Side-chain recognition between an antibody Fv and an LpdD-like protein

The target was an LpdD-like chaperone-like domain-containing protein from Methanosarcinaceae, possibly a single domain of it. Its site combined the N-terminal strand with a helix and loop near the C-terminus.

Target sequence: MIQITRKVGRAELILDAKKLGNDYLLTLMGGKEHAGAVAVGVFDEKSQRASSSVISLPGHREEQIALQGARHVSKATRQTTVFIVGIHLDDITPEEIRDTISVSDEMVKSFITFYERSNNTVGEKK

Starting Fv: VH: EVQLVESGGGVVQPGRSLRLSCAASGFTFSRYWMHWVRQAPGRGLEWVAVINNNGDKTHYVDSVKGRFTISRDNSKNTLYLQMNSLRAEDTAVYFCASLSTSIKEDRDYWGQGTLVTVSS VL: DIQMTQSPSSLSASVGDRVTITCRASQSVSKLLNWYQQKPGKAPNLLIFAANKLQSGVPSRFSGSGSGTEFTLTISSLQPEDFAAYYCLQFLEDPFTFGQGTRLEIK

Computed backbone of the complex, before any changes:
């Protein structure tokens, strides 16, 4: 299990990643923990493309983070990704919303970089 | 036997450039992310830079960004560090390495280091 | 950037002593931490990877523990060949960062 942490102003965002067999479960939480959006990313070997679908609670903006993150992780890993996003801050400002989206995207990219590094020695046993 | 052999170190004046090379053998170089790590005399280890297996992703410690460039030539099994605008604080032994970054594999490879001295 | 702080910076101990070296991270690195031993004039050698996994060929008197922000390297019964510098390294995120090191001197 991997955990990546970032501060965004008054908030702390925590991305957790773990394996479900060959697939991945990611959660991104900030402020009050909850399930704001749940996305599933899939990779199609024929087209070499990833796609994603999301289920979100009304009035939440986490669906964009979940949708994009799940797709990006599935593209990089070639596996199914379940991505749960729950970010809640009382009286959140438009600037905080923009920063949260930007930092969330960076955190997902950081996980992908970690995944890629961790696989650079797989199959090199000689 | 795995070997990493650094070369290109020496004494240079501030503001000048040096290019370090690291010749790799005994393993499939093109499958490993490669690193430079340096150590000032009498000081601790400092990670400097990394390049991924095919050379299209790089990262640097802030103190060298814009001055140093890591690169690789997989056809020659060679890692490079181009060091421009050298400063006295860049004085160190520079190690070429492939660091263990997997929770499954315990492989590290390190060279012997090459000394870079920046002084007037 | 994730800062790694080692303590102590140096220590002296006798053969047979139990020695503990601590490494603290400025934010969680999970278990993505390696411990290195470096003898004078040599490249570092990996002792412990992923916080608590012993590198092949490393004596069993070495052990690692911890997760998140606090990690320890323990030598259960110090031997004369353990005179060296010790470093932790986080490899969760770039830039990778070493602790400042611990110099261990054997009395």
């Amino acid at each position: 299990m991997i955990q990546i942490t970032r501060k965004v102003g008054r908030a702390e965002l925590i991305l957790d990643a773990k394996k479900l067999g060959n697939d991945y479960l990611l959660t991104l939480m900030g402020g009050k923990e909850h399930a704001g959006a749940v996305a599933v990313g899939v990779f199609d070997e024929k087209s070499q493309r990833a796609s994603s679908s999301v289920i979100s609670l009304p009035g939440h903006r986490e669906e964009q983070i979940a949708l994009q993150g799940a797709r990006h992780v599935s593209k990089a890993t070639r596996q199914t990704t379940v991505f749960i996003v729950g970010i809640h801050l009382d009286d959140i400002t438009p600037e905080e919303i923009r920063d949260t989206i930007s930092v969330s995207d960076e955190m997902v990219k950081s996980f992908i970089t970690f995944y890629e590094r961790s696989n650079n020695t797989v199959g090199e046993k000689k | 036997e795995v070997q990493l052999v650094e070369s290109g170190g020496g004494v240079v004046q501030p503001g000048r450039s040096l290019r370090l090379s690291c010749a790799a053998s005994g393993f499939t170089f093109s499958r490993y992310w490669m690193h430079w790590v340096r150590q000032a005399p009498g000081r601790g280890l400092e990670w400097v830079a990394v390049i991924n297996n095919n050379g299209d992703k790089t990262h640097y410690v802030d103190s060298v960004k814009g001055r140093f460039t890591i690169s690789r030539d997989n056809s020659k099994n060679t890692l490079y560090l181009q060091m421009n605008s050298l400063r006295a604080e860049d004085t160190a032994v520079y190690f070429c390495a492939s660091l263990s970054t997997s929770i499954k594999e315990d492989r590290d490879y390190w060279g012997q280091g090459t000394l870079v001295t920046v002084s007037s | 950037d994730i800062q790694m702080t080692q303590s102590p910076s140096s220590l002296s101990a006798s053969v047979g002593d139990r020695v503990t070296i601590t490494c603290r991270a400025s934010q969680s690195v999970s278990k993505l931490l390696n411990w290195y031993q470096q003898k004078p004039g040599k490249a570092p050698n990996l002792l412990i990877f992923a916080a608590n996994k012993l590198q092949s060929g490393v004596p069993s008197r070495f052990s690692g523990s911890g997760s998140g922000t606090e990690f320890t390297l323990t030598i259960s019964s110090l031997q004369p060949e353990d005179f060296a510098a010790y470093y932790c390294l986080q490899f969760l995120e770039d830039p990778f960062t070493f602790g400042q090191g611990t110099r261990l001197e054997i009395k």

All structures were modelled, and every effect on binding was a computed judgment of the interface rather than a measurement. Numbering is sequential along each chain. Antibody residues are marked HC (heavy chain) or LC (light chain), and unmarked residues belong to the target. Each variant was compared with the baseline, the best design up to that point.

The first variant changed HC threonine 101 to histidine. This CDR-H3 threonine lay against Arg117 and hydrogen-bonded to its backbone, while its own backbone bonded to Ser118. Next to the baseline, the variant was predicted to bind about equally well. Histidine kept the packing but neither bond, suggesting that these bonds were dispensable. The baseline stayed.

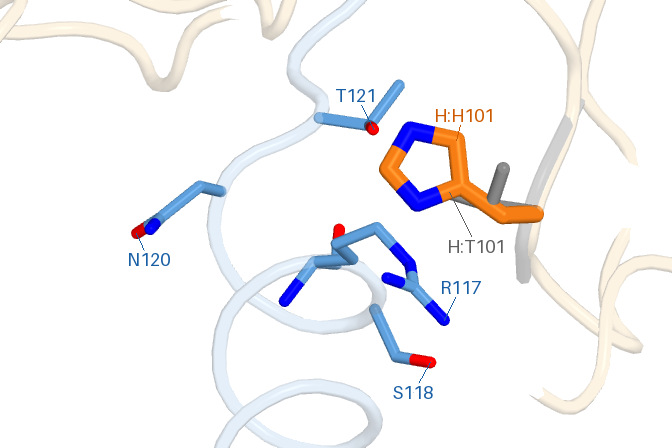
HC threonine 101 to histidine near Arg117 and Ser118, with the old side chain gray, the new one orange and target residues blue. Throughout, dashed lines are the polar contacts of just the one model drawn; the text follows the consensus of the predictions, so the two can differ.

HC lysine 57 to proline altered a CDR-H2 residue that formed a salt bridge with Glu116. For this binder, the mutation was predicted to hinder binding severely, and no reliable complex emerged. Proline removed the charge and may also have strained the backbone.

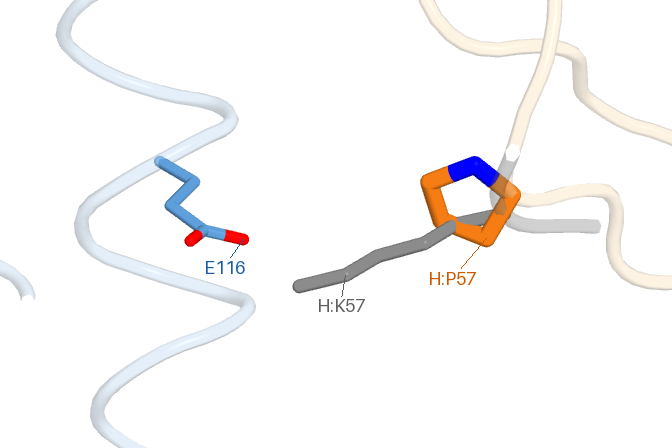
HC lysine 57 to proline, with Glu116.

LC leucine 92 to isoleucine changed a CDR-L3 residue that rested on Ile4 and hydrogen-bonded through its backbone to Arg117. Predicted binding went down sharply, leaving the placement of the Fv uncertain. Since both side chains are hydrophobic, shape was the likely cause: isoleucine branches closer to the backbone.

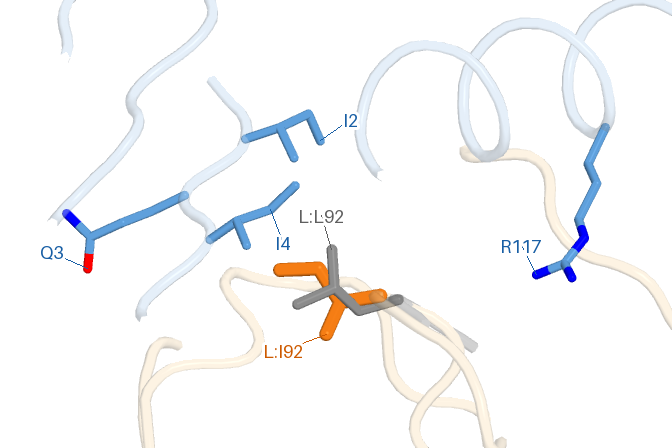
LC leucine 92 to isoleucine, with Ile2, Ile4 and Arg117.

HC tyrosine 32 to asparagine was paired with LC phenylalanine 96 to alanine. The tyrosine, in CDR-H1, touched Thr121, and the phenylalanine, in CDR-L3, touched Arg117. This variant was expected to bind about as well as the baseline. Neither new residue held a steady contact, and the Fv shifted. LC Gln27 traded Thr5 for Arg6, LC Ser28 reached Thr5, and LC Leu92 lost its bond to Arg117. Neither ring appeared essential, but the pair was not kept.

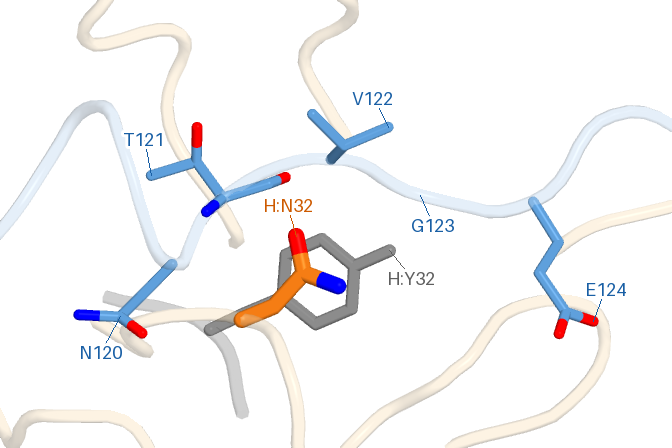
HC tyrosine 32 to asparagine, with Asn120 through Glu124.

HC tyrosine 32 to arginine placed a positive charge at the same Thr121 contact. The mutation was computed to be roughly neutral and was set aside. Arginine only grazed Asn120 and Thr121, the Fv shifted, and HC Thr101 let go of Arg117. The charge apparently found no partner.

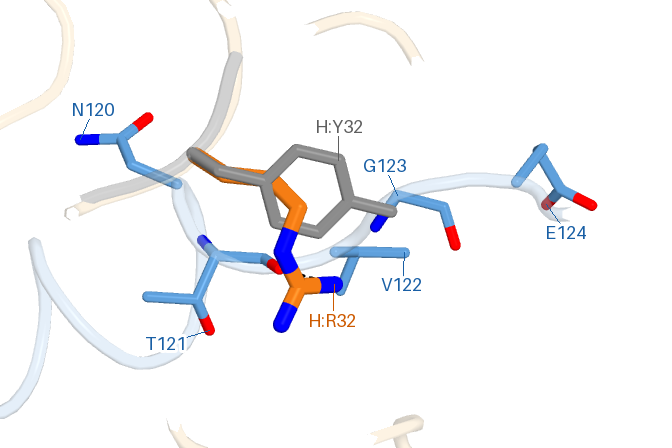
HC tyrosine 32 to arginine, with Asn120 through Glu124.

LC serine 30 to lysine replaced a CDR-L1 residue that hydrogen-bonded to the backbone of Gln3. Predicted binding fell steeply, with no dependable docking. A long side chain probably could not reproduce the serine's close approach to the strand.

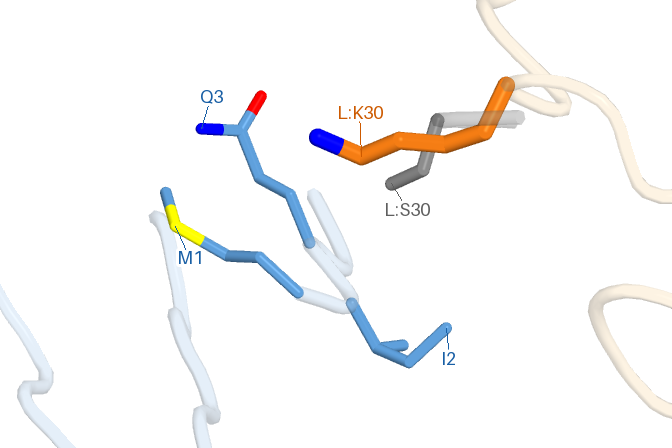
LC serine 30 to lysine, with Met1, Ile2 and Gln3.

HC tryptophan 33 to arginine exchanged the CDR-H1 ring that lay across Thr113, Glu116, Arg117 and Asn120. The variant was predicted to bind far worse, and the model settled on no convincing arrangement. Arginine presumably could not replace that broad, flat surface, and Arg117 may have repelled it.

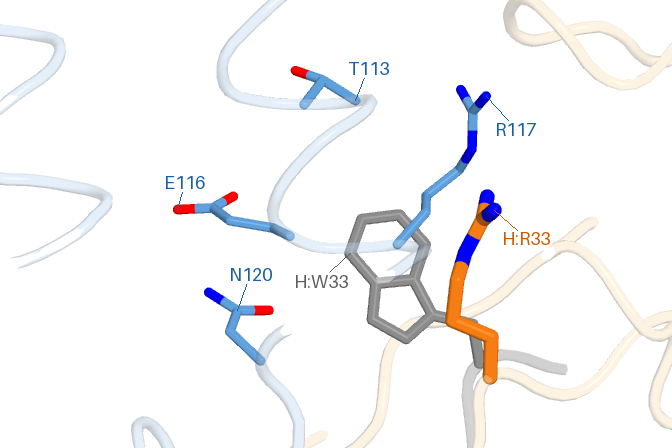
HC tryptophan 33 to arginine, with Thr113, Glu116, Arg117 and Asn120.

HC glutamate 105 to aspartate came together with LC serine 30 to arginine. The CDR-H3 glutamate only brushed Thr121, while the serine held the Gln3 backbone. The pair was predicted to hinder binding greatly and gave no trustworthy complex. The earlier lysine result cast suspicion on the arginine, although this variant could not separate the mutations.

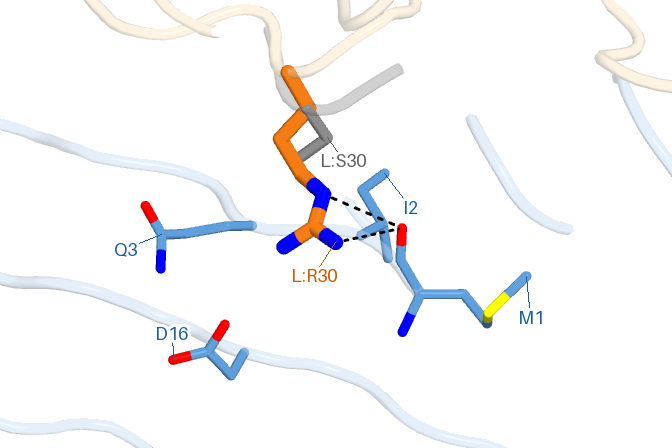
LC serine 30 to arginine, with Met1, Ile2, Gln3 and Asp16.

HC arginine 31 to tyrosine changed a CDR-H1 residue lying against Glu124. Modelled binding went down plainly. The tyrosine settled on Thr121 and Val122 instead, and HC Thr101 lost its bond to the Arg117 backbone. A positive charge probably suited the acidic Glu124 better.

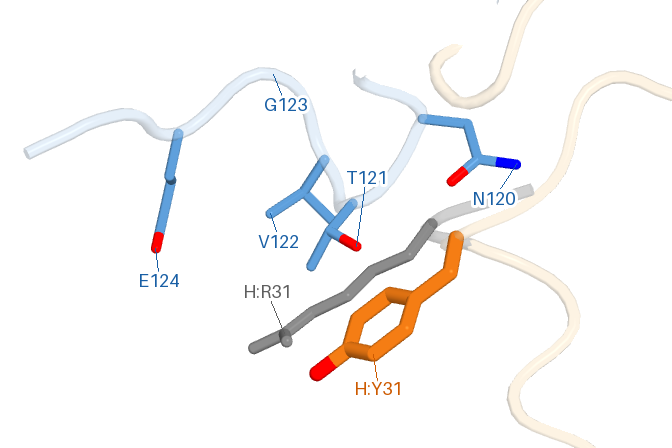
HC arginine 31 to tyrosine, with Asn120 through Glu124.

HC tyrosine 32 to tryptophan was combined with LC aspartate 94 to glutamate. The tyrosine touched Thr121, and the CDR-L3 aspartate formed a salt bridge with Arg117. This variant was predicted to bind better and became the baseline. The tryptophan covered Thr121, Glu124 and Lys125, and the glutamate kept the salt bridge, although HC Thr101 lost both hydrogen bonds. The larger ring, the longer acid or both could have been responsible.

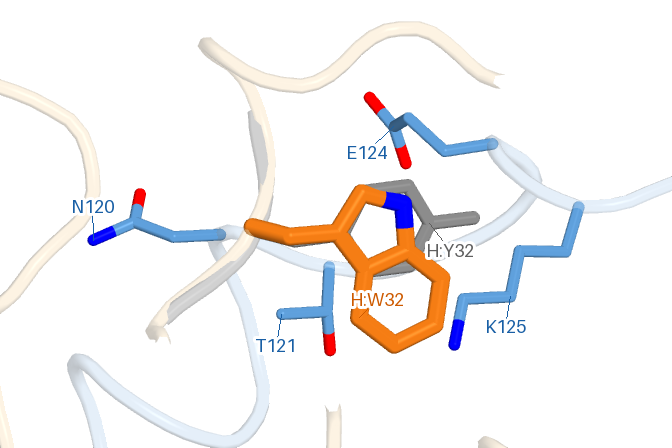
HC tyrosine 32 to tryptophan, with Asn120, Thr121, Glu124 and Lys125.

LC leucine 92 to serine put a small polar group at the position that met Ile4 and Arg117. The mutation was predicted to hinder binding badly, and the docking became unreliable. Serine could in principle keep the backbone bond, so lost hydrophobic packing was the likelier cause.

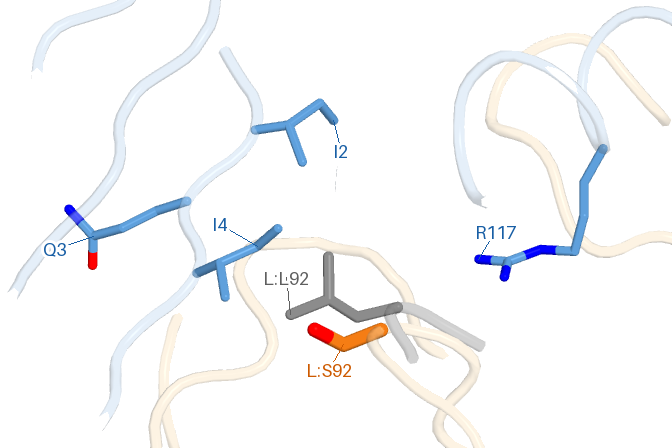
LC leucine 92 to serine, with Ile2, Ile4 and Arg117.

LC serine 30 to aspartate again changed the partner of the Gln3 backbone. Computed binding dropped sharply, with no credible placement of the Fv. Both charges had now fared poorly, suggesting a need for a small, neutral hydrogen-bond donor.

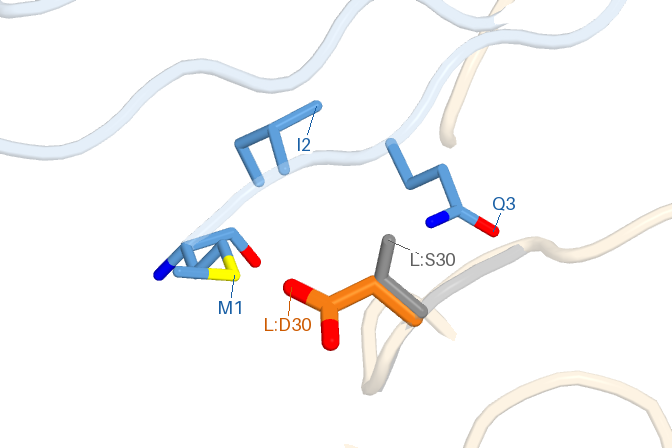
LC serine 30 to aspartate, laid onto the baseline's pose, with Met1, Ile2 and Gln3.

LC phenylalanine 96 to leucine replaced the ring beside Arg117 with a smaller hydrophobic group. The variant was expected to bind better and was carried forward. Leucine hardly reached Arg117, but LC Phe91 now met Phe114, and LC Ser30 bonded to the Met1 backbone. Less bulk may have let neighboring residues settle closer.

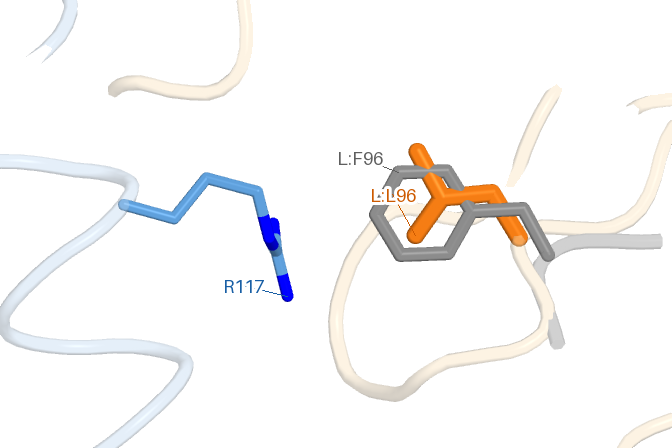
LC phenylalanine 96 to leucine, with Arg117.

LC leucine 32 to alanine shortened a CDR-L1 residue that rested on Phe114. The mutation was predicted to help binding and joined the baseline. Alanine made only faint contact, but LC Leu92 now reached Phe114, and LC Ser30 lay against Ile2 while giving up its Met1 bond. Trimming the side chain seemingly made room for its neighbors.

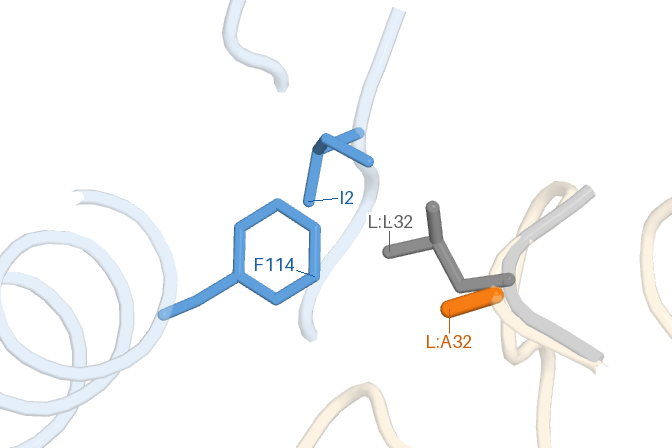
LC leucine 32 to alanine, with Ile2 and Phe114.

HC tryptophan 32 to histidine was paired with LC leucine 92 to glutamate. The tryptophan touched Thr121, while the leucine now contacted Ile2, Ile4 and Phe114 and kept its backbone bond to Arg117. Predicted binding fell greatly, and no well-defined complex formed. A charge in that hydrophobic patch was the likelier culprit, since HC position 32 had tolerated varied residues.

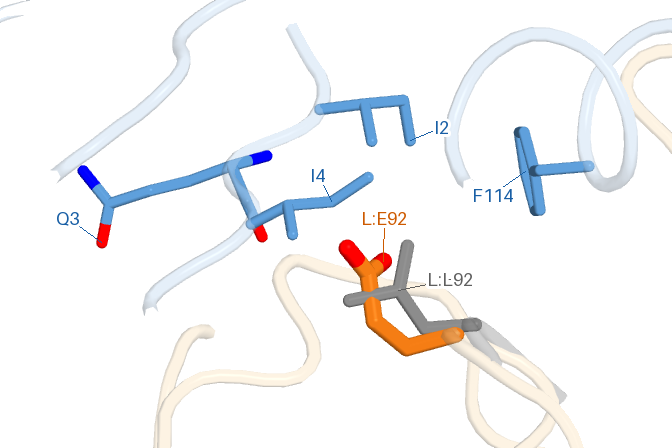
LC leucine 92 to glutamate, laid onto the baseline's pose, with Ile2, Ile4 and Phe114.

HC glutamate 105 to aspartate was then made alone, at a position now lacking steady contact. The variant was predicted to bind about equally well and was not adopted. Aspartate likewise held no contact. HC Thr101 and HC Ser102 gained bonds to the backbones of Arg117 and Ser118, respectively, while HC Trp33 lost Asn120. This tolerance pointed further toward LC Arg30 as the problem in the earlier pair.

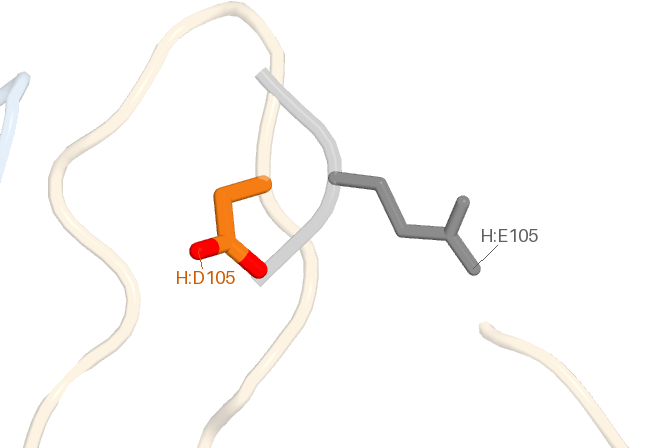
HC glutamate 105 to aspartate, with no target residue close enough to draw.

LC leucine 92 to glutamate was also made alone, replacing the contact with Ile2, Ile4 and Phe114. It was predicted to hinder binding severely and left the docking unresolved. This mutation therefore sufficed to explain the paired result, probably because burying a carboxylate among hydrophobic groups is costly.

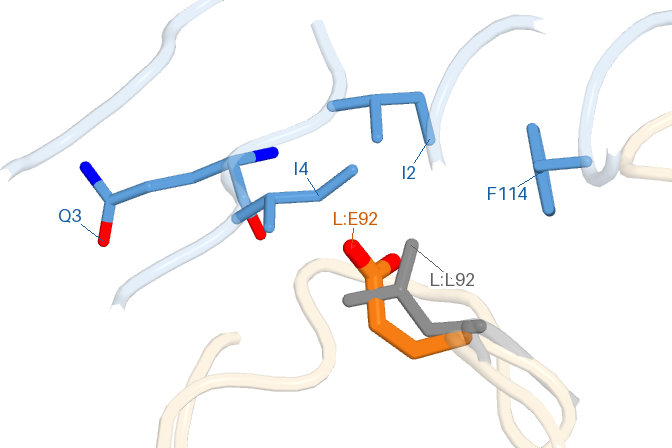
LC leucine 92 to glutamate alone, laid onto the baseline's pose, with Ile2, Ile4 and Phe114.

The best design carried HC tyrosine 32 to tryptophan, LC aspartate 94 to glutamate, LC phenylalanine 96 to leucine and LC leucine 32 to alanine. Its interface was modelled with confidence, and it was predicted to bind far better than the starting Fv.

Final Fv: VH: EVQLVESGGGVVQPGRSLRLSCAASGFTFSRWWMHWVRQAPGRGLEWVAVINNNGDKTHYVDSVKGRFTISRDNSKNTLYLQMNSLRAEDTAVYFCASLSTSIKEDRDYWGQGTLVTVSS VL: DIQMTQSPSSLSASVGDRVTITCRASQSVSKALNWYQQKPGKAPNLLIFAANKLQSGVPSRFSGSGSGTEFTLTISSLQPEDFAAYYCLQFLEEPLTFGQGTRLEIK

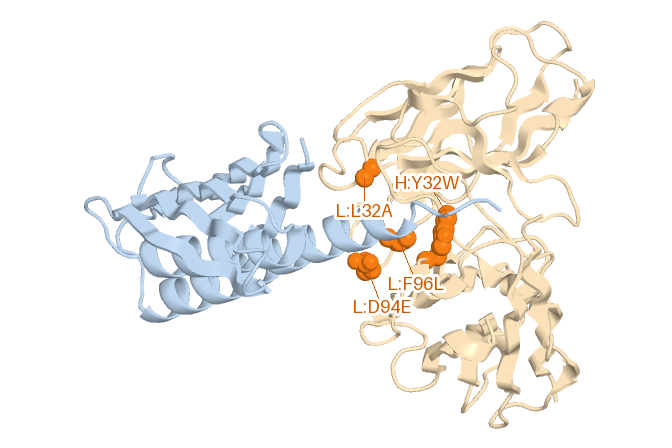
The final complex, with the target pale blue, the Fv pale orange and the mutated side chains as orange spheres.

The predictions favored leucine at LC 92 against the patch of Ile2, Ile4 and Phe114, serine at LC 30 beside the Gln3 backbone, and tryptophan at HC 33 across the helix. Complementary charges surrounded these anchors: HC Lys57 met Glu116, HC Arg31 met Glu124, LC Glu94 met Arg117, and LC Glu93, which was never varied, met Arg6. Arg117 also bonded to the backbones of LC Phe91 and LC Leu92. Alanine at LC 32 and leucine at LC 96 were preferred to the bulkier originals, while tryptophan at HC 32 and glutamate at LC 94 were supported only as a pair.

The predictions argued against charged residues at LC 30, polar residues or even isoleucine at LC 92, arginine at HC 33, proline at HC 57 and tyrosine at HC 31. They favored keeping the anchors intact and easing the crowding around them.